# A nanobody interface on thioredoxin 1

The starting design is a nanobody that sets all three binding loops against thioredoxin 1 from Pseudomonadota, covering the target's N terminus, a helix and neighbouring loops.

Target sequence: MAEIISLGTDNFSRVVNHGLDEAVIYFFASWCRPCRTMRPVFDELVLRGLPSGVSFGIVDIGQAPTIAQTYGIRSVPSVGIFRQGKLLAVVPGEVSIDEVLSRVQRALGPQFL

Starting design: EVQLVESGGGLVQPGGSLRLSCAASGFFFEYKGMSWVRQAPGKGLEWVSYIGFSGRYANYADSVKGRFTISRDNSKNTLYLQMNSLRAEDTASYYCARGRARNLKYRVWGQGTLVTVSS

Predicted starting complex, target first:
Amino acid sequence: MAEIISLGTDNFSRVVNHGLDEAVIYFFASWCRPCRTMRPVFDELVLRGLPSGVSFGIVDIGQAPTIAQTYGIRSVPSVGIFRQGKLLAVVPGEVSIDEVLSRVQRALGPQFL
Amino acid sequence: EVQLVESGGGLVQPGGSLRLSCAASGFFFEYKGMSWVRQAPGKGLEWVSYIGFSGRYANYADSVKGRFTISRDNSKNTLYLQMNSLRAEDTASYYCARGRARNLKYRVWGQGTLVTVSS
């Protein structure tokens, strides 16, 4: 099973802006009921993995609201797609794994499926 | 600058053991999963093993399951491959690589270390 990086204010910039080429990051909050529905979709994406070595992370915006503010994450659940520290796309809301994969392909290129 | 430097290869008889090391620098090793890949003489790359960034998850090619063990020491930025019960078919240059080796398009790897299994 691929692993998920727990991201917060202490490591987000260091990991996302410097240590990763591409990342797919799940933004959630403990008070967010739809996040419980979307989390299994994100977990399935992580289990499948992506061929190009994309890293997976999670951010609890209740514990790290400044990260959400910095990247303009206005709602949870959201999946952010990053390359070299830049947010390329946000997939808001409850979506199917096929929709997440389609958005990853559009943002990063078809080789990432 | 990202560097991966393998060591520990050599000549060994069938049934023998070797331990390979990979020293990593230039990136936050503790946040990246790592792979071993190998290339037998005259052949293409073959993925051997993967270990997640925490070291708690590992996966292996069927050809090496039960004989090889991948591990890592994040405090030393070092990846390891313990190879037991070596066979002639294991003869190859072994490379450590950042991330999963299944996608050949996006790889960072070292110069390799040669393992020769011969009687």

Numbering runs sequentially along each chain, without an antibody scheme. In CDR1, F28 rests against target R14 and H18, and Y31 against target I5 and V15. In CDR2, F53 covers target E3, I4 and I5, both F53 and S54 hydrogen-bond to E3, and Y57 lies on target M1 and bonds to its backbone. In CDR3, R98 forms a salt bridge with target D21, and N103 meets target P51.

All structures and effects on binding here are computational predictions, not measurements. Each trial edits the parent, the best binder so far.

## The target's N-terminal segment

Trial 1 changes F to H at position 53, R to K at 56 and Y to T at 57, where the old residues line target M1 to I5. With these edits in place, predicted binding is about the same as for the parent, which stays. H53 loses target I4, while K56 and T57 gain hydrogen bonds to target E3, so losses and gains may cancel.

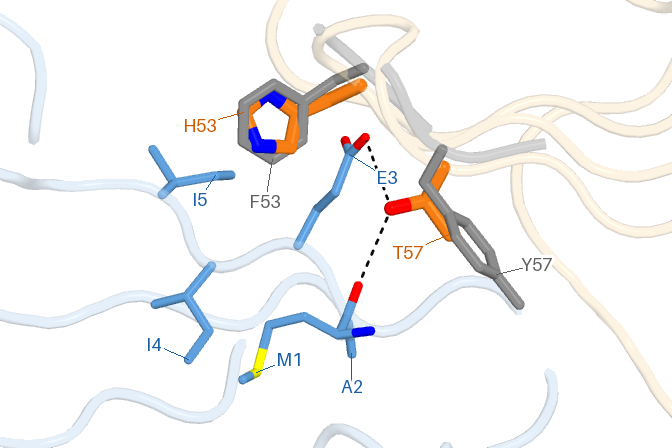
F to H at 53 and Y to T at 57 beside target M1 to I5, with old side chains gray, new ones orange and target residues blue. These views use one predicted model apiece and draw its polar contacts as dashes; the description keeps to bonds found in a majority of the models.

## CDR1 and the target helix

Trial 2 changes Y to V at position 31, Y to S at 57, R to S at 100 and Y to F at 106. The first two contact target I5, V15 and M1; the others skim the loop around target S52. The computed verdict is detrimental. No reliable placement emerges, perhaps because smaller side chains leave the interface underfilled.

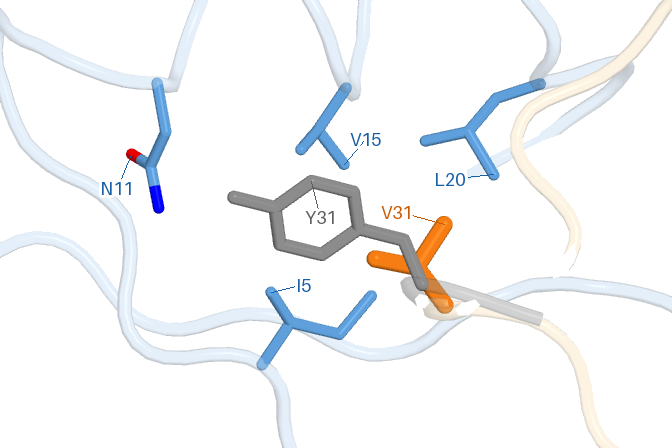
Y to V at 31 near target I5, N11, V15 and L20.

Trial 3 changes K to P at position 32, F to E at 53, N to D at 103 and K to R at 105. K32 grazes target G19 and L20, F53 covers target E3 to I5, N103 meets target P51, and K105 has no lasting partner. The prediction places the variant far below the parent. Its position is unresolved, but E53 plausibly repels target E3, and proline may distort CDR1.

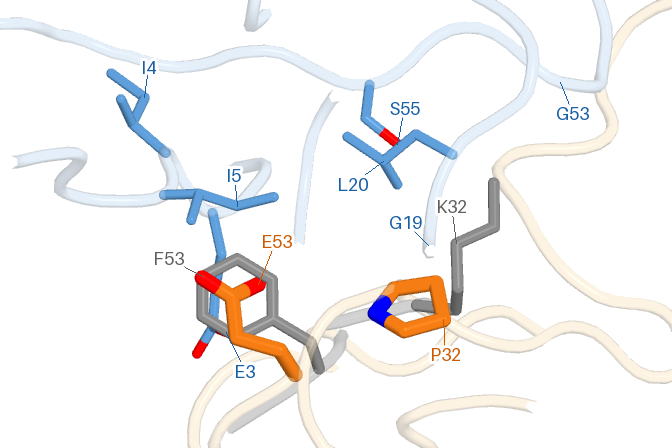
F to E at 53 and K to P at 32 near target E3, I5, G19 and L20.

Trial 4 changes Y to L at position 31, K to W at 32 and G to N at 52. Y31 contacts target I5 and V15, while K32 and G52 brush target L20 and E3, respectively. The edits seem to diminish predicted affinity greatly. The binder finds no dependable seat, possibly through crowding at 32 and 52.

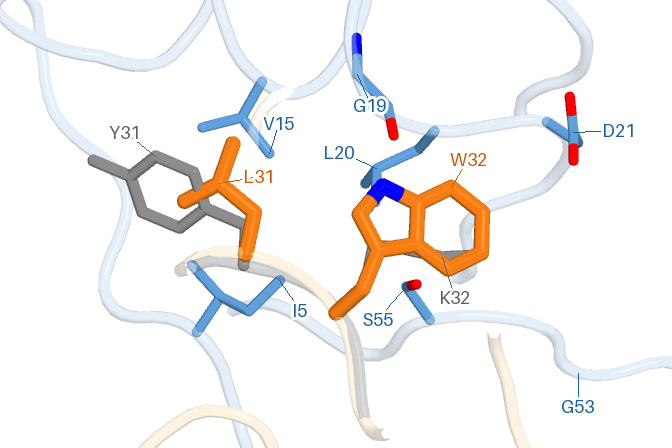
Y to L at 31 and K to W at 32, overlaid on the parent's pose near target I5, V15 and D21.

Trial 5 changes F to L at position 28, G to A at 33 and K to N at 105. Only F28 has steady partners, target R14 and H18. In this binder, the edits boost predicted binding, and all three are carried forward. L28 touches target R14, V15 and G19, N105 grazes target S52 and Q111, and binder Y50 gains a hydrogen bond to the target M1 backbone. Leucine may fit the helix better, though A33 could also help by shaping the loop.

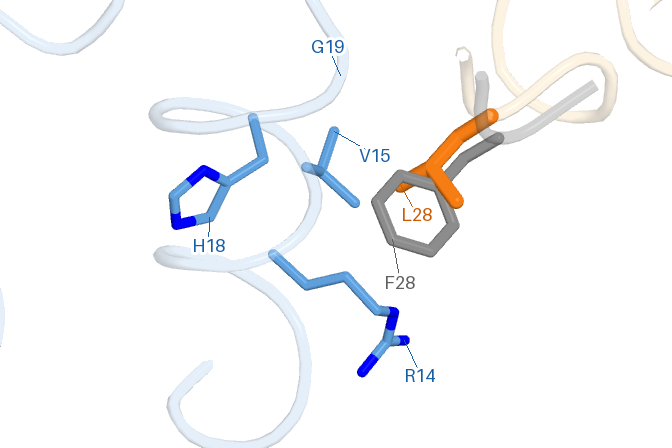
F to L at 28 near target R14, V15, H18 and G19.

Trial 6 changes Y to F at position 31, S to R at 54 and A to V at 101, which contact target I5 and V15, E3, and S52, respectively. Modelled binding is weaker than for the parent. F31 keeps its partners and R54 adds a salt bridge with target E3, but V101 loosens against target S52. These contacts do not clearly explain the decline.

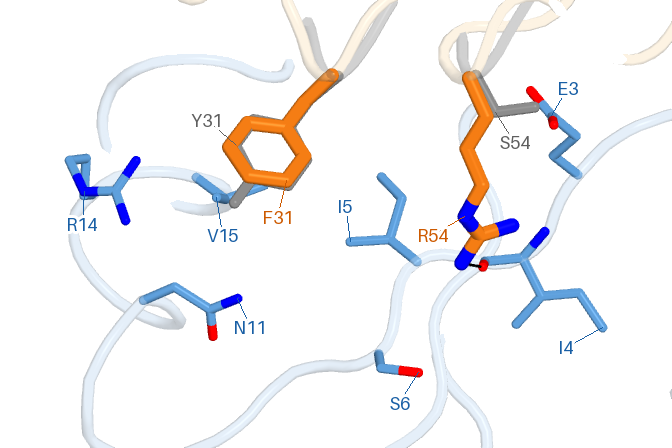
Y to F at 31 and S to R at 54 near target E3, I4, I5 and V15.

Trial 7 changes K to R at position 32 and Y to F at 106. K32 only skims target G19 to D21, G53 and S55, and Y106 has no steady partner. The predicted effect is beneficial, and this variant becomes the parent. R32 hydrogen-bonds to the target G19 backbone, and both R32 and binder R107 form salt bridges with target D21. Arginine's longer reach and broad charged tip offer a likely reason, although an indirect contribution from F106 remains possible.

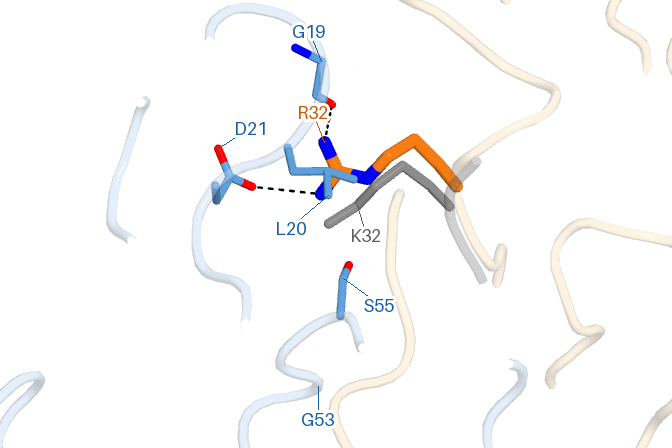
K to R at 32 near target G19, L20 and D21.

## Around target E3 and D21

Trial 8 changes F to H at position 53, Y to T at 57 and R to N at 100. The rings cover the target's N-terminal segment, and R100 shares a backbone hydrogen bond with target G53. The calculation puts the variant about level with the parent, which is retained. Hydrogen bonds to target E3 increase, perhaps offsetting the lost I4 contact and G53 bond.

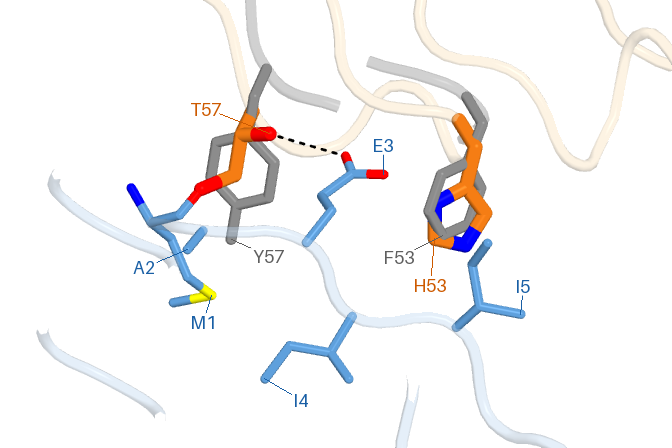
F to H at 53 and Y to T at 57 along target M1 to I5.

Trial 9 changes R to Y at position 32, F to M at 53, R to H at 102 and N to I at 103. R32 holds target G19 and D21, F53 covers target E3 to I5, and the others meet target P51. Expected affinity falls sharply. The complex has no trustworthy arrangement, and losing the charge opposite D21 is one plausible cause.

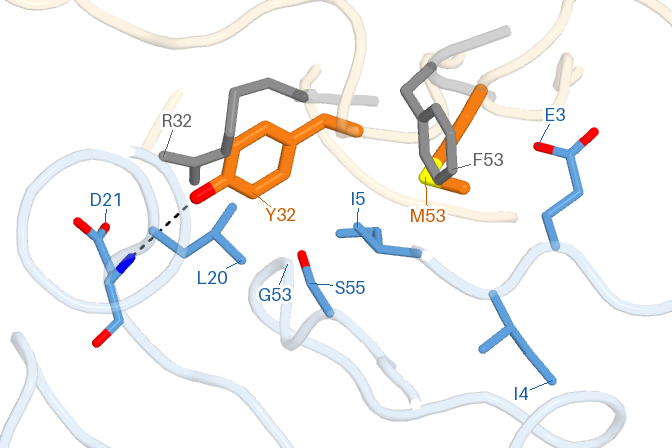
R to Y at 32 and F to M at 53 near target E3, I5 and D21.

Trial 10 changes G to L at position 55, Y to L at 57 and R to Y at 98. G55 brushes target E3, Y57 contacts target M1 and E3, and R98 pairs with target D21. These edits greatly reduce predicted binding. Placement is uncertain, but tyrosine cannot replace the salt bridge, and L55 may strain a turn suited to glycine.

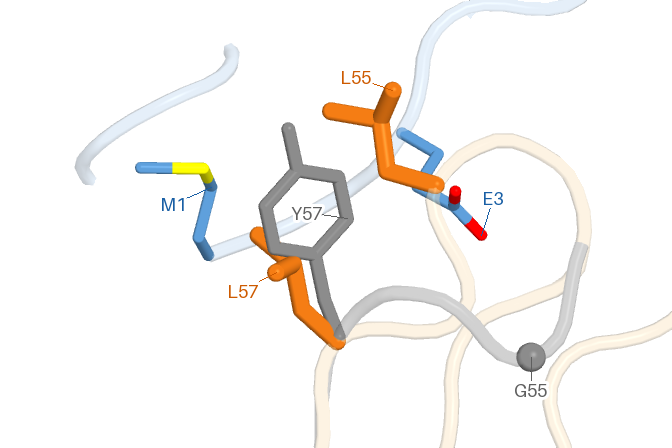
Y to L at 57 and G to L at 55, overlaid on the parent's pose near target M1 and E3.

Trial 11 changes L to F at position 28, R to Y at 32, Y to F at 50 and R to L at 102. Their target partners include R14, D21, M1 and P51, respectively. With these edits, computed binding is far weaker. No clear docking results, possibly because the R32 charge and Y50 hydroxyl disappear together.

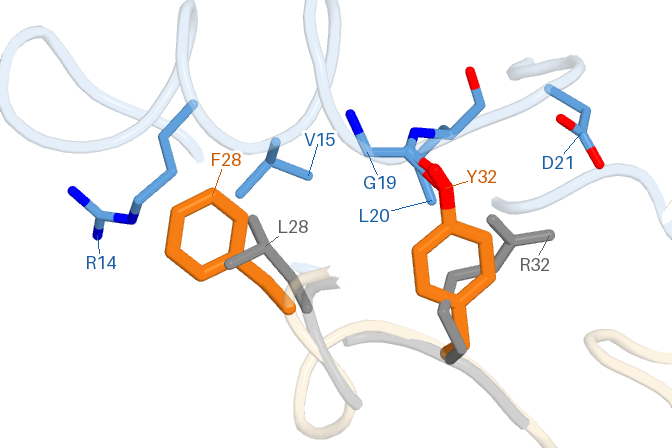
R to Y at 32 and L to F at 28 near target R14, G19 and D21.

Trial 12 changes R to K at position 32, Y to F at 57 and R to K at 98. Both arginines pair with target D21, and Y57 contacts target M1 and E3. The computed verdict is strongly detrimental. K32 bonds to the target G53 backbone instead, K98 scarcely reaches D21, and F57 loses M1. Binder R107 also releases D21, and R102 loses its bond to target P51. Charge is conserved, suggesting that arginine's geometry matters too.

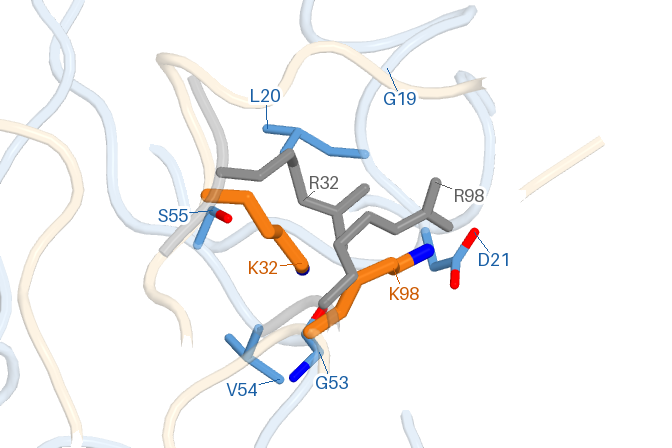
R to K at 32 and 98 near target G19, D21 and G53.

Trial 13 changes Y to M at position 31, R to V at 32, R to N at 102 and N to F at 103. The first pair contacts target I5, V15, G19 and D21, and the second target P51. The prediction falls far below the parent. The binder has no settled orientation, perhaps because CDR1 and CDR3 are disturbed at once.

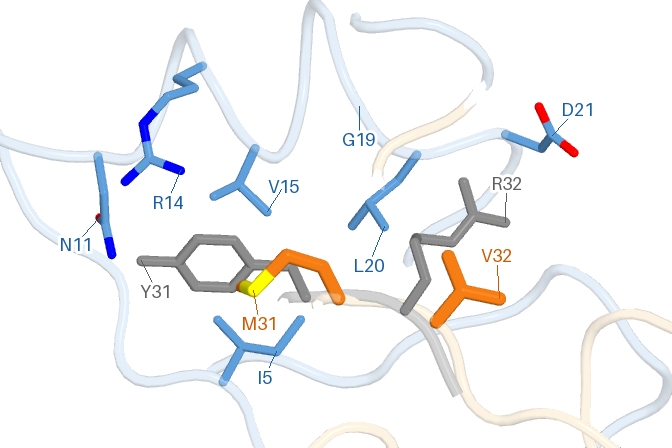
Y to M at 31 and R to V at 32 near target I5, V15 and D21.

## The CDR2 and CDR3 flanks

Trial 14 changes S to T at position 54, Y to T at 57, R to N at 100 and R to K at 107. S54 and Y57 contact target E3, R100 bonds to target G53, and R107 pairs with target D21 and E22 but lies near target R83. The edits seem to enhance predicted affinity, and all enter the parent.

Both threonines now nestle against target E3 and hydrogen-bond to it. N100 gives up the G53 bond, while binder N103 gains one to target S52. K107 keeps the E22 bridge without the like-charge approach to R83. Since T57 and N100 also appear in trial 8, the difference may lie in T54, K107 or keeping F53.

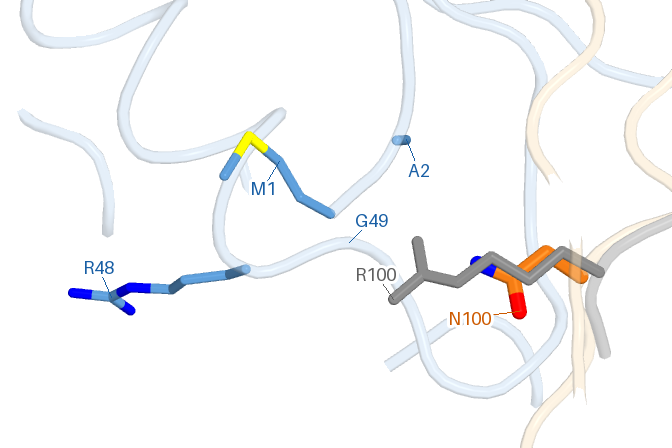
R to N at 100 with target M1, A2, R48 and G49.

Trial 15 changes F to I at position 53, R to F at 56, N to I at 100 and A to E at 101. F53 covers target E3 to I5, R56 grazes E3, and the others lie by target S52. In this binder, the edits sharply reduce modelled binding. I53 loses target I4 and I5, and binder N103 loses target P51 and S52. New contacts, including F56 with target M1 and I100 with target G53, apparently cannot compensate.

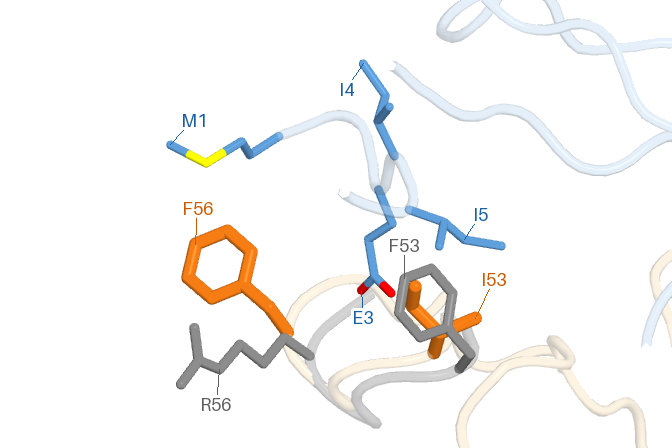
F to I at 53 and R to F at 56 near target M1, E3, I4 and I5.

Trial 16 changes L to D at position 28, F to H at 53, N to Y at 100 and N to L at 105. L28 contacts target R14, F53 covers target E3 to I5, and both asparagines brush target S52. Predicted binding is far weaker than for the parent. D28 hardly meets R14, H53 loses I4, and binder N103 loses its backbone bond to target P51, although Y100 bonds to target G53. Histidine is tolerated in trials 1 and 8, so the other edits are likelier causes.

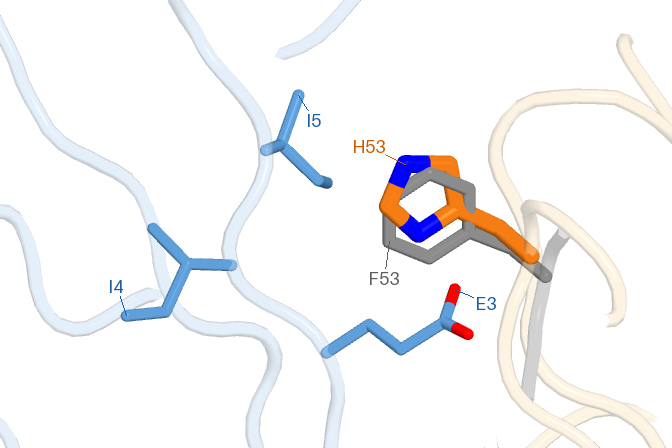
F to H at 53 beside target E3, I4 and I5.

Trial 17 changes L to Q at position 28, R to Y at 32, Y to I at 50 and F to N at 53. Their target partners include R14, D21, M1 and I5, respectively. The predicted effect is severely detrimental. No credible bound arrangement remains, probably because several anchors go together.

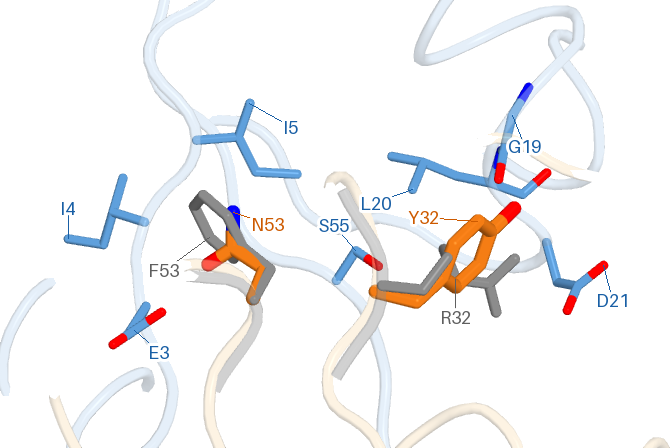
R to Y at 32 and F to N at 53, overlaid on the parent's pose near target E3, I5 and D21.

## The whole interface

The best design comes from trial 14 and also carries the edits of trials 5 and 7. Its predicted binding is far better than the starting design's, with moderate confidence in the interface.

Final design: EVQLVESGGGLVQPGGSLRLSCAASGFLFEYRAMSWVRQAPGKGLEWVSYIGFTGRTANYADSVKGRFTISRDNSKNTLYLQMNSLRAEDTASYYCARGNARNLNFKVWGQGTLVTVSS

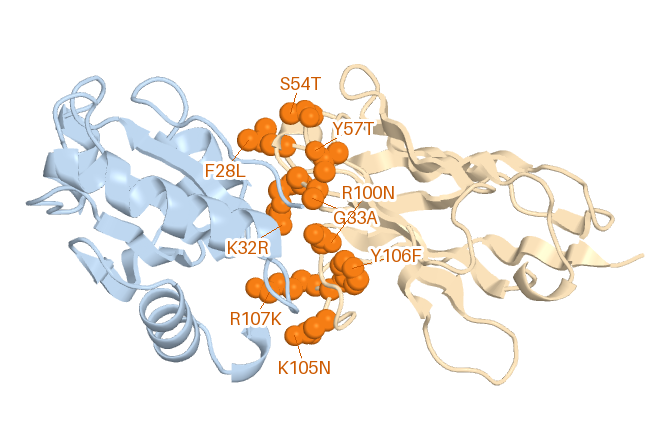
The final complex, with the target pale blue, the binder pale orange and side chains that differ from the start as orange spheres.

Because edits always come in groups, preferences at single positions are inferences. The predictions favor arginines at binder positions 32 and 98 facing target D21, with lysine at 107 beside target E22. Along the target's N terminus, they favor phenylalanine at 53 over I4 and I5, small hydroxyl-bearing threonines at 54 and 57 around E3, and tyrosine at 50 bonding to M1. Leucine at 28 and tyrosine at 31 suit the target helix, while alanine at 101 and asparagine at 103 fit against target P51 and S52.

The predictions disfavor uncharged residues at 32, lysine in place of both arginines, replacement of Y31 and nonaromatic residues at 53. Edits that loosen binder N103 from the target loop are also best avoided, even when they add contacts elsewhere.